How can a binder grip a helical surface that mixes oily side chains with charged and polar ones? It must cover the exposed hydrocarbon without stranding a charge or crowding the helices. Here the target is the lactose/cellobiose-specific IIA subunit of a Lactobacillaceae phosphotransferase system, and the binder is a nanobody. All structures and effects below come from a prediction model, and real binding may differ.

Target: MEGLEEICFEIISHSGQSKGLLMEAVTDSRAEHPDYSAIETMLKDARDELKVAQKAHLKVLSDFAQSGQGDAVNPLYIHAEDQMMSAEIFLDLLSELITTNKELQEIKQQL

Starting nanobody: QVQLVESGGGLVQPGRSLRLSCAASGYVSIPPDRAWYRQAPGKQRELVASILIIGTTKYADSVKGRFTISRDNGKNTVYLQMNSLKPEDTAVYYCNVIDYGYWGQGTQVTVSS

This is the structural model for those sequences.
Amino acid sequence: MEGLEEICFEIISHSGQSKGLLMEAVTDSRAEHPDYSAIETMLKDARDELKVAQKAHLKVLSDFAQSGQGDAVNPLYIHAEDQMMSAEIFLDLLSELITTNKELQEIKQQL
Amino acid sequence: QVQLVESGGGLVQPGRSLRLSCAASGYVSIPPDRAWYRQAPGKQRELVASILIIGTTKYADSVKGRFTISRDNGKNTVYLQMNSLKPEDTAVYYCNVIDYGYWGQGTQVTVSS
Repeated sequence: MEGLEEICFEIISHSGQSKGLLMEAVTDSRAEHPDYSAIETMLKDARDELKVAQKAHLKVLSDFAQSGQGDAVNPLYIHAEDQMMSAEIFLDLLSELITTNKELQEIKQQL
Repeated sequence: QVQLVESGGGLVQPGRSLRLSCAASGYVSIPPDRAWYRQAPGKQRELVASILIIGTTKYADSVKGRFTISRDNGKNTVYLQMNSLKPEDTAVYYCNVIDYGYWGQGTQVTVSS
């Protein structure tokens, strides 16, 4: 498959940027007075970054299916797959953590 | 927390060389994928070079043959060797841990007569 190294870099890079935004959103959700509007923007941006990685990933899968070249082991592709999966898990888990932090702030205000 | 500290920037004449270093602190292990980006005044940040887990490297066309990215896993440090520097290379250079989107604060490189 031509351009595989470039596509794998795009998968890794956008997955990493998604995770970076998610970690920043978690940190901001723990501030004394969180700006939830800004946090929601970071979450949207993280989802958008992950979608770019996922689109690039689908192109690799499509090209493998058409060419039959998916039989060979490619360590760079395996690494790209792992990084995208980790970003998907980050999105799911850290979104829930932010929700939990918001609920904790509400409880603290009632004490 | 990972902290990234760039060093090695400065003012140099065209045609000379600089070596940038980026040390990671706060962890024993190094995240696998590292990159250098740069941002000139009034321009968007651009990728300069990257080095991935199996040693795969990538370079911007404008620096191919002049710049070399490398890493020392034992020191948690990535390097950018910059040879044959041109005025167009003038920028703030940032190191990046690609896997988690961590950024350094940047080091200024100025290439001027």

Residues are numbered sequentially along each chain, not by an antibody scheme. Replacements are always in the binder, and each mutant is made from and compared with the best design so far.

## Mutant 1: positions 52 and 99

Leu52 in CDR2 rests on target Leu76, while Asp99 in CDR3 lies against target Gln83 and hydrogen-bonds through its backbone to target Lys19. What follows from alanine in place of Leu52 and glutamine in place of Asp99?

Result: The pair is computed to be strongly unfavorable. No reliable binding pose emerges, and the lost bulk cannot be separated from the lost charge.

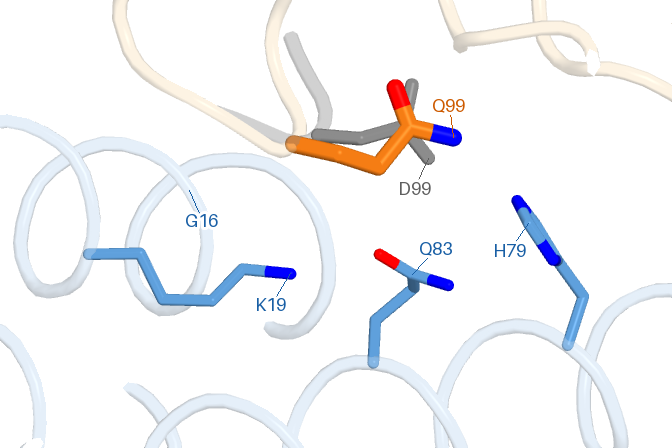
Glutamine in place of Asp99 near target Lys19 and Gln83, with the old side chain gray, the new one orange and target residues blue. Throughout, dashed lines are the polar contacts of just the one model drawn; some don't hold up in repeat predictions, and the text doesn't count them.

## Mutant 2: positions 33 and 53

Asp33 in CDR1 touches and hydrogen-bonds to target His79, which Ile53 in CDR2 also contacts. How does leucine in place of both fare?

Result: Affinity is expected to fall sharply, and the binder's placement becomes uncertain. Leucine cannot supply aspartate's hydrogen bond, a possible cause, though the altered branching at 53 may also matter.

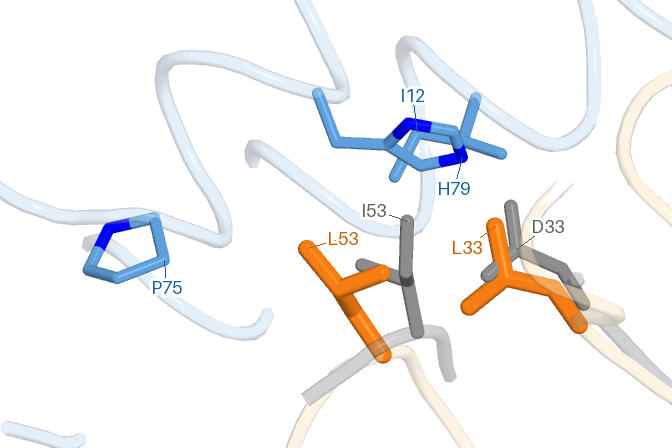
Leucine in place of Asp33 and Ile53, with target Ile12, Pro75 and His79.

## Mutant 3: positions 32 and 99

Pro32 in CDR1 only grazes target His79, and Asp99 meets target Lys19 and Gln83. What happens with glycine in place of Pro32 and leucine in place of Asp99?

Result: This combination is computed to be highly unfavorable and yields no dependable pose. Glycine may loosen CDR1 and leucine may suit polar neighbors poorly, but their effects are entangled.

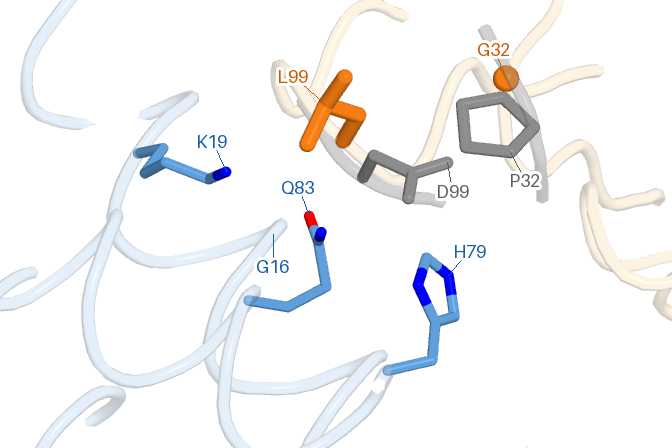
Leucine in place of Asp99 and glycine in place of Pro32, with target Lys19, His79 and Gln83.

## Mutant 4: position 52

Leu52 contacts target Leu76. What does valine, one carbon smaller, do in its place?

Result: Valine is expected to reduce affinity. It touches target Phe9 instead of Leu76. Binder Thr56 also reaches Phe9 while binder Leu47 loses it, and binder Tyr100 gains a backbone hydrogen bond with target Gly20. These gains apparently do not make up for leucine's longer reach.

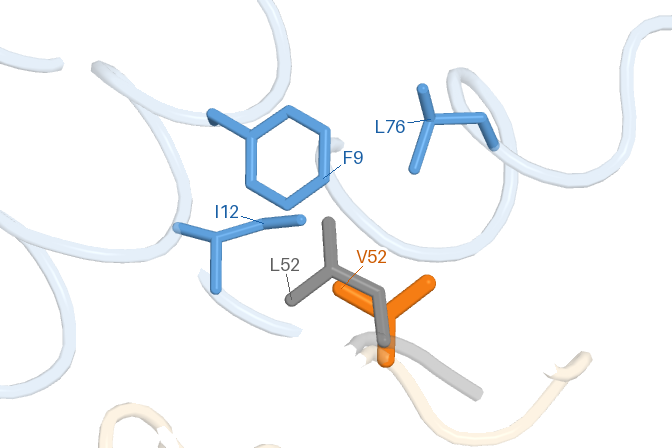
Valine in place of Leu52, with target Phe9, Ile12 and Leu76.

## Mutant 5: position 99

Asp99 sits against target Lys19 and Gln83. What is the effect of leucine in its place, with nothing else changed?

Result: A large loss of affinity is predicted, with no trustworthy pose. This replacement is thus damaging even without the Gly32 of mutant 3. Leucine resembles aspartate in shape, which suggests that polarity or charge matters here.

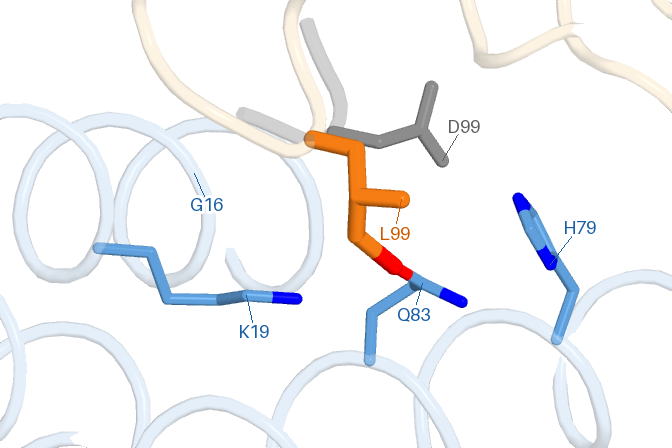
Leucine in place of Asp99, with target Gly16, Lys19, His79 and Gln83.

## Mutant 6: position 101

Gly101 in CDR3 shares a backbone-to-backbone hydrogen bond with target Gly16. How does the interface respond to leucine in place of Gly101?

Result: Leucine is computed to be unfavorable, and the complex cannot be placed with confidence. A bulky, oily group may fit poorly so near the helix and polar target Gln17.

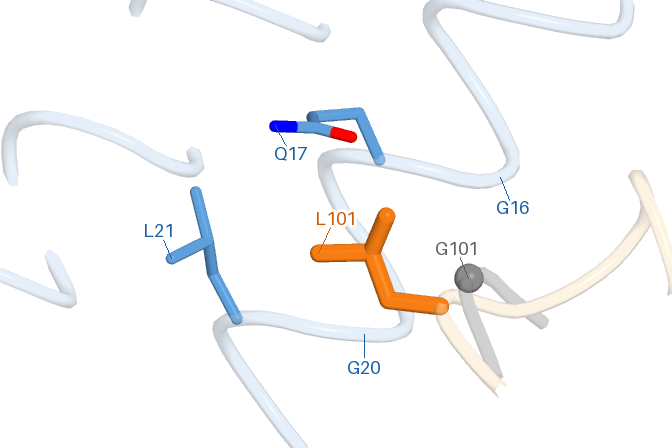
Leucine in place of Gly101, with target Gly16, Gln17, Gly20 and Leu21.

## Mutant 7: positions 98 and 101

Ile98 in CDR3 lies on target Ile12 and Ser13, and Gly101 bonds to target Gly16. What about leucine in place of Ile98 with aspartate in place of Gly101?

Result: Together they are expected to reduce affinity greatly. Without a settled pose, neither the new branching nor the new charge can be singled out.

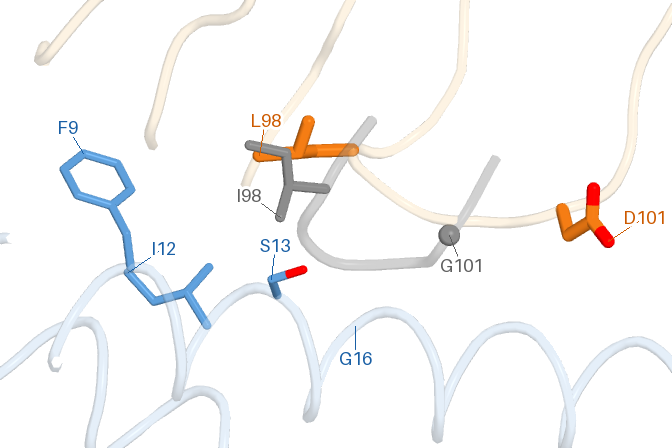
Leucine in place of Ile98 and aspartate in place of Gly101, with target Phe9, Ile12, Ser13 and Gly16.

## Mutant 8: positions 58 and 100

Lys58 in CDR2 forms a salt bridge with target Glu6, and Tyr100 in CDR3 leans on target Lys19 and Phe90. What comes of leucine in place of Lys58 and phenylalanine in place of Tyr100?

Result: The pair is expected to enhance affinity, and both replacements are carried forward in the best design so far. Leu58 lies against target Glu5, Glu6 and Phe9, while Phe100 keeps tyrosine's partners and adds target Met23. Exposed salt bridges often contribute little because water competes for both charges, so broader nonpolar contact may be worth more. Either replacement could be responsible.

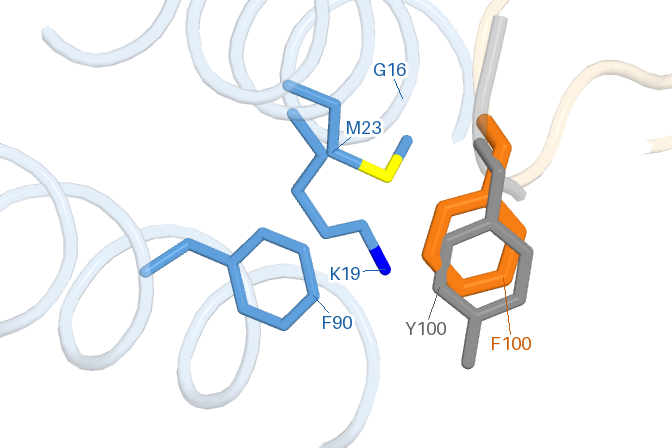
Phenylalanine in place of Tyr100, with target Lys19, Met23 and Phe90.

## Mutant 9: positions 33 and 98

Asp33 now touches target Ile12 as well as bonding to His79, and Ile98 covers target Phe9, Ile12 and Ser13. How do tyrosine in place of Asp33 and tryptophan in place of Ile98 perform?

Result: They are computed to be very unfavorable, leaving no credible pose. Both positions border target Ile12, so two large rings may overcrowd this region.

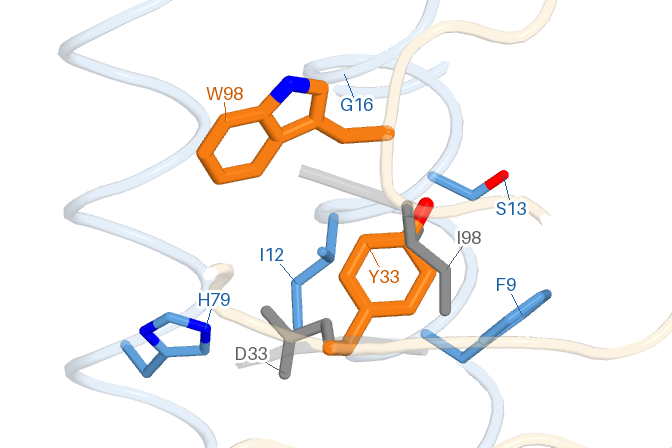
Tryptophan in place of Ile98 and tyrosine in place of Asp33, laid onto the earlier design's pose, with target Phe9, Ile12 and His79.

## Mutant 10: position 50

Ser50 in CDR2 touches target Phe9. What changes with tyrosine in its place?

Result: Affinity is expected to drop. Tyr50 still meets Phe9, but binder Leu58 loses target Glu5 and Phe9. The ring seems to take up room that its neighbor was using.

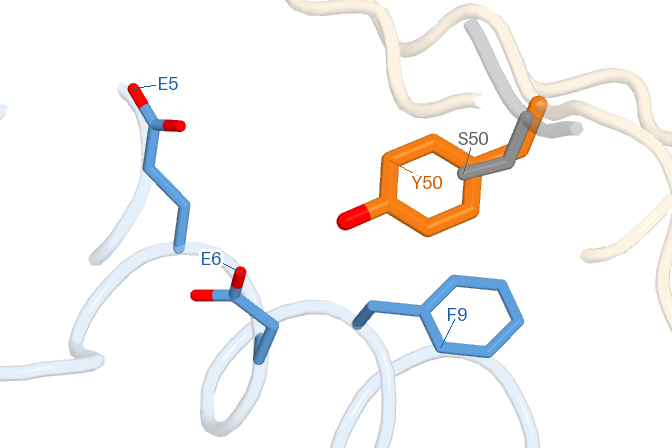
Tyrosine in place of Ser50, with target Glu5, Glu6 and Phe9.

## Mutant 11: position 99

Asp99 contacts target Gln83, and its bond to target Lys19 uses the backbone. What does glycine do in its place?

Result: Glycine is computed to be strongly unfavorable, with no clear pose. A backbone alone seems insufficient, perhaps because aspartate's side chain helps position the loop.

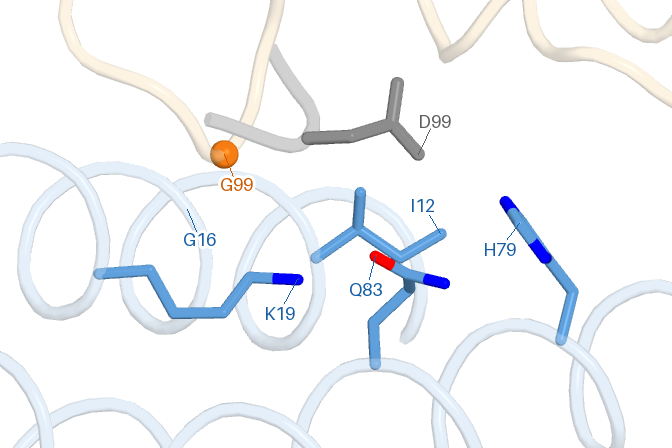
Glycine in place of Asp99, with target Lys19, His79 and Gln83.

## Mutant 12: position 58

Leu58 rests against target Glu5, Glu6 and Phe9. What is the effect of glutamate in its place?

Result: This replacement is expected to reduce affinity. Glu58 brings a negative charge close to target Glu5, and binder Thr56 loses target Leu76. Repulsion and lost packing probably both contribute.

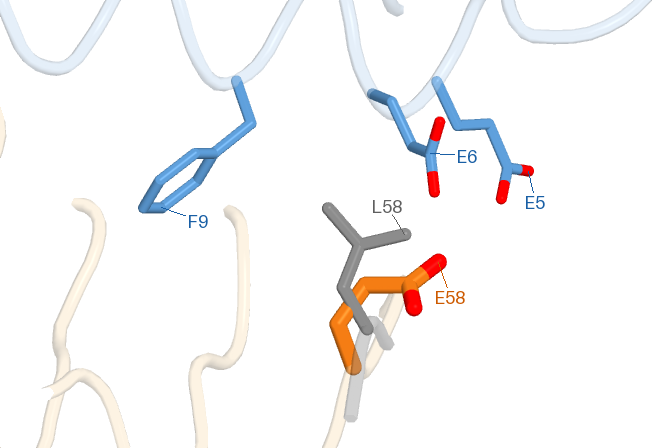
Glutamate in place of Leu58, with target Glu5, Glu6 and Phe9.

## Mutant 13: positions 33 and 52

Asp33 engages target Ile12 and His79, while Leu52 now spans target Phe9 and Leu76. What follows from leucine in place of Asp33 and proline in place of Leu52?

Result: A steep fall in affinity is predicted, and the pose is unresolved. Leucine forfeits a hydrogen bond and proline may distort CDR2, so either could explain it.

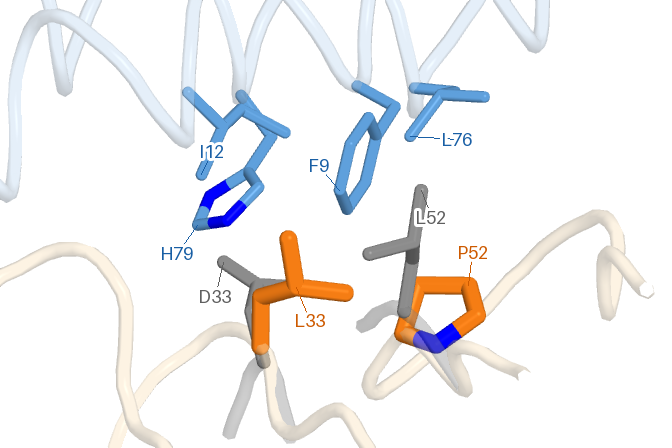
Leucine in place of Asp33 and proline in place of Leu52, laid onto the earlier design's pose, with target Phe9, Ile12, Leu76 and His79.

## Mutant 14: positions 50 and 100

Ser50 meets target Phe9, and Phe100 contacts target Lys19, Met23 and Phe90. How does leucine in place of each behave?

Result: The double replacement is computed to be highly unfavorable. The binder shifts, putting Leu50 on target Ile12 and leaving Leu100 only brushing Met23 and Phe90. Binder framework residues Tyr37, Arg45 and Leu47 find contacts at target Ser13 and Gln17, but Leu52 loses both its partners and Asp33 loses Ile12. Added bulk at 50, the missing ring at 100, or both may drive the movement.

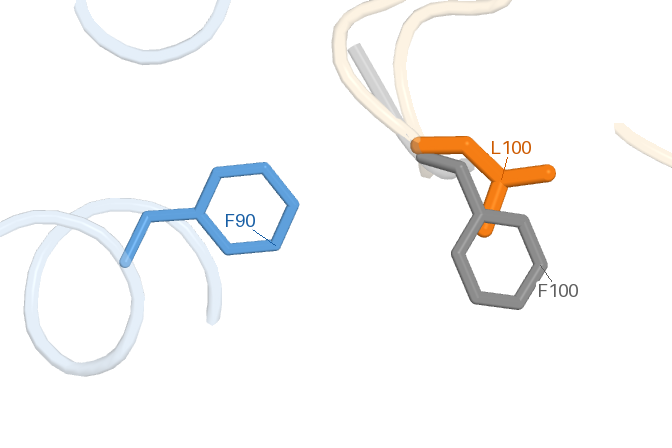
Leucine in place of Phe100 near target Phe90, with the old binder laid onto the new pose.

## Mutant 15: position 101

Gly101 pairs its backbone with that of target Gly16. What happens with asparagine in its place?

Result: Asparagine is computed to be favorable and joins the best design so far. Asn101 settles against target Gln17 instead of bonding to Gly16, and binder Tyr102 loses a contact with target Met23. Given leucine's showing in mutant 6, a compact, neutral amide may suit this polar neighbor better than hydrocarbon does.

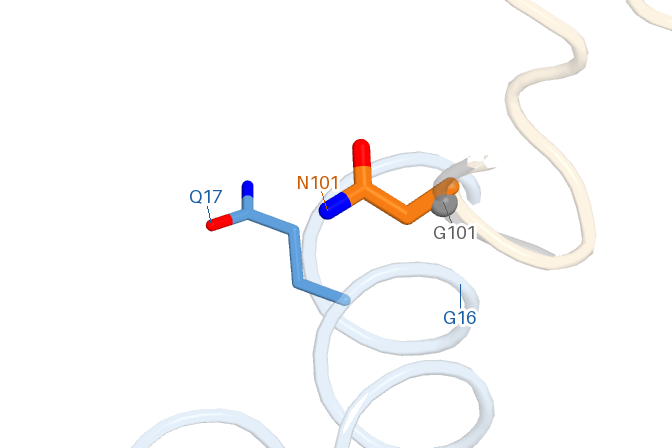
Asparagine in place of Gly101, with target Gly16 and Gln17.

## Mutant 16: positions 53 and 99

Ile53 now contacts target Leu76 and His79, and Asp99 still meets target Lys19 and Gln83. What about valine in place of Ile53 with glutamine in place of Asp99?

Result: The pair is expected to reduce affinity substantially. Gln99 hydrogen-bonds to Gln83 but loses the bond to Lys19, and Val53 keeps only His79. Binder Ile54 picks up Leu76, yet Leu52 loses both partners and Asp33 loses target Ile12. One new hydrogen bond apparently cannot offset so much lost contact, whichever replacement causes it.

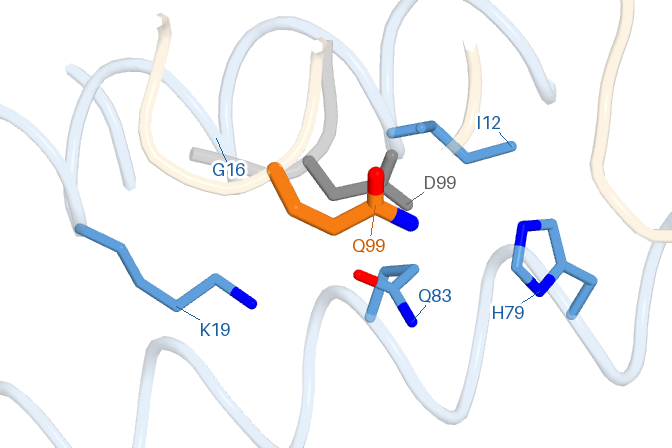
Glutamine in place of Asp99, with target Lys19, His79 and Gln83.

## Mutant 17: positions 53 and 58

Ile53 bridges target Leu76 and His79, and Leu58 covers target Glu5, Glu6 and Phe9. How does phenylalanine in place of both compare?

Result: The two rings are computed to be unfavorable. Phe58 retains leucine's partners, whereas Phe53 touches only His79. That points tentatively to position 53, though neither replacement is tested alone.

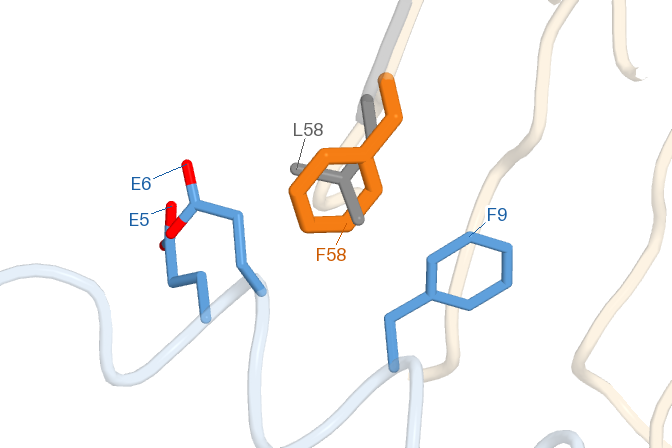
Phenylalanine in place of Leu58, with target Glu5, Glu6 and Phe9.

## Mutant 18: position 58

Leu58 still lies on target Glu5, Glu6 and Phe9. What does glutamate do in its place now that Asn101 is present?

Result: Affinity is expected to fall markedly. Glu58 makes no lasting contact with the target, consistent with an acid being repelled by an acidic patch. The contacts do not explain why the penalty exceeds that in mutant 12.

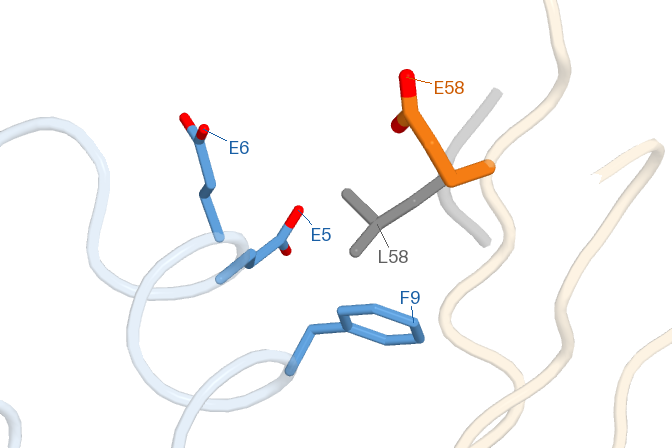
Glutamate in place of Leu58, beside target Glu5, Glu6 and Phe9.

## Mutant 19: position 99

Asp99 lies on target Gln83 and bonds to target Lys19. What comes of arginine in its place?

Result: Arginine is computed to be strongly unfavorable and gives no reliable pose. It may clash or repel Lys19, but uncharged residues also fare badly here, so the common factor is probably the loss of aspartate's short, acidic side chain.

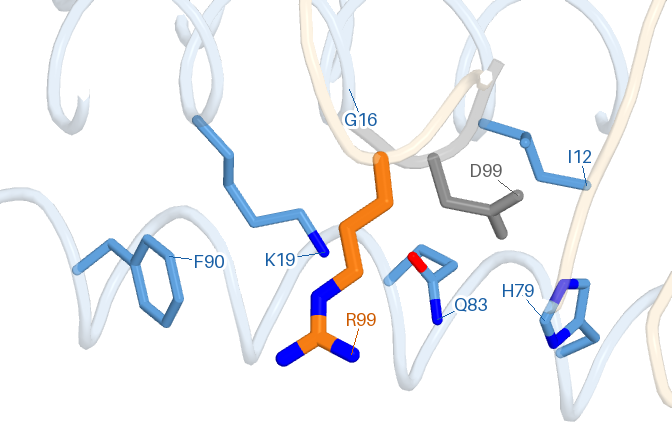
Arginine in place of Asp99, with target Lys19, His79, Gln83 and Phe90.

## What the target asks of a binder

The best design overall is mutant 15, carrying Leu58, Phe100 and Asn101. It has a confidently modelled interface and is expected to bind much more strongly than the starting nanobody.

Final nanobody: QVQLVESGGGLVQPGRSLRLSCAASGYVSIPPDRAWYRQAPGKQRELVASILIIGTTLYADSVKGRFTISRDNGKNTVYLQMNSLKPEDTAVYYCNVIDFNYWGQGTQVTVSS

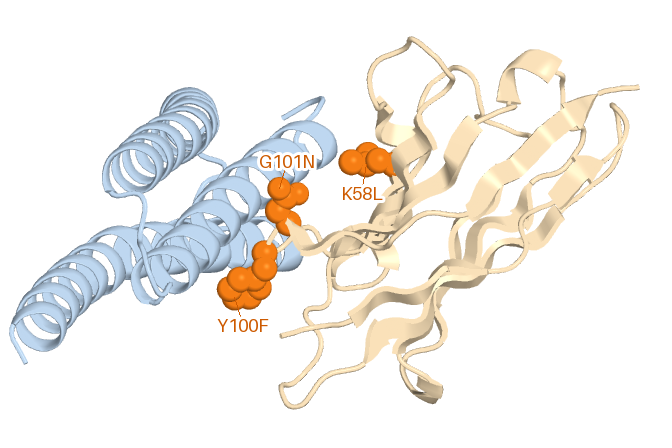
The final complex, with the target pale blue, the binder pale orange and side chains that differ from the start as orange spheres.

The predictions favor medium-sized aliphatic side chains over target Phe9, Ile12 and Leu76, supplied by binder Leu47, Leu52, Ile53, Leu58 and Ile98, with a small serine at 50 leaving them room. Binder Ile54 and Thr56 extend the contact to target Pro75 and Glu5. They also favor an aromatic ring at 100 against target Lys19 and Phe90, and a neutral amide at 101 beside target Gln17.

Two binder aspartates appear worth keeping: Asp99 by target Lys19 and Gln83, and Asp33 at target His79. The case for Asp99 is firmer, since positions 33, 53, 98 and 100 are only ever changed in pairs.

The predictions argue against replacing Asp99, shortening Leu52, adding bulk at 50, putting leucine at 101, or placing an acid at 58 opposite target Glu5 and Glu6.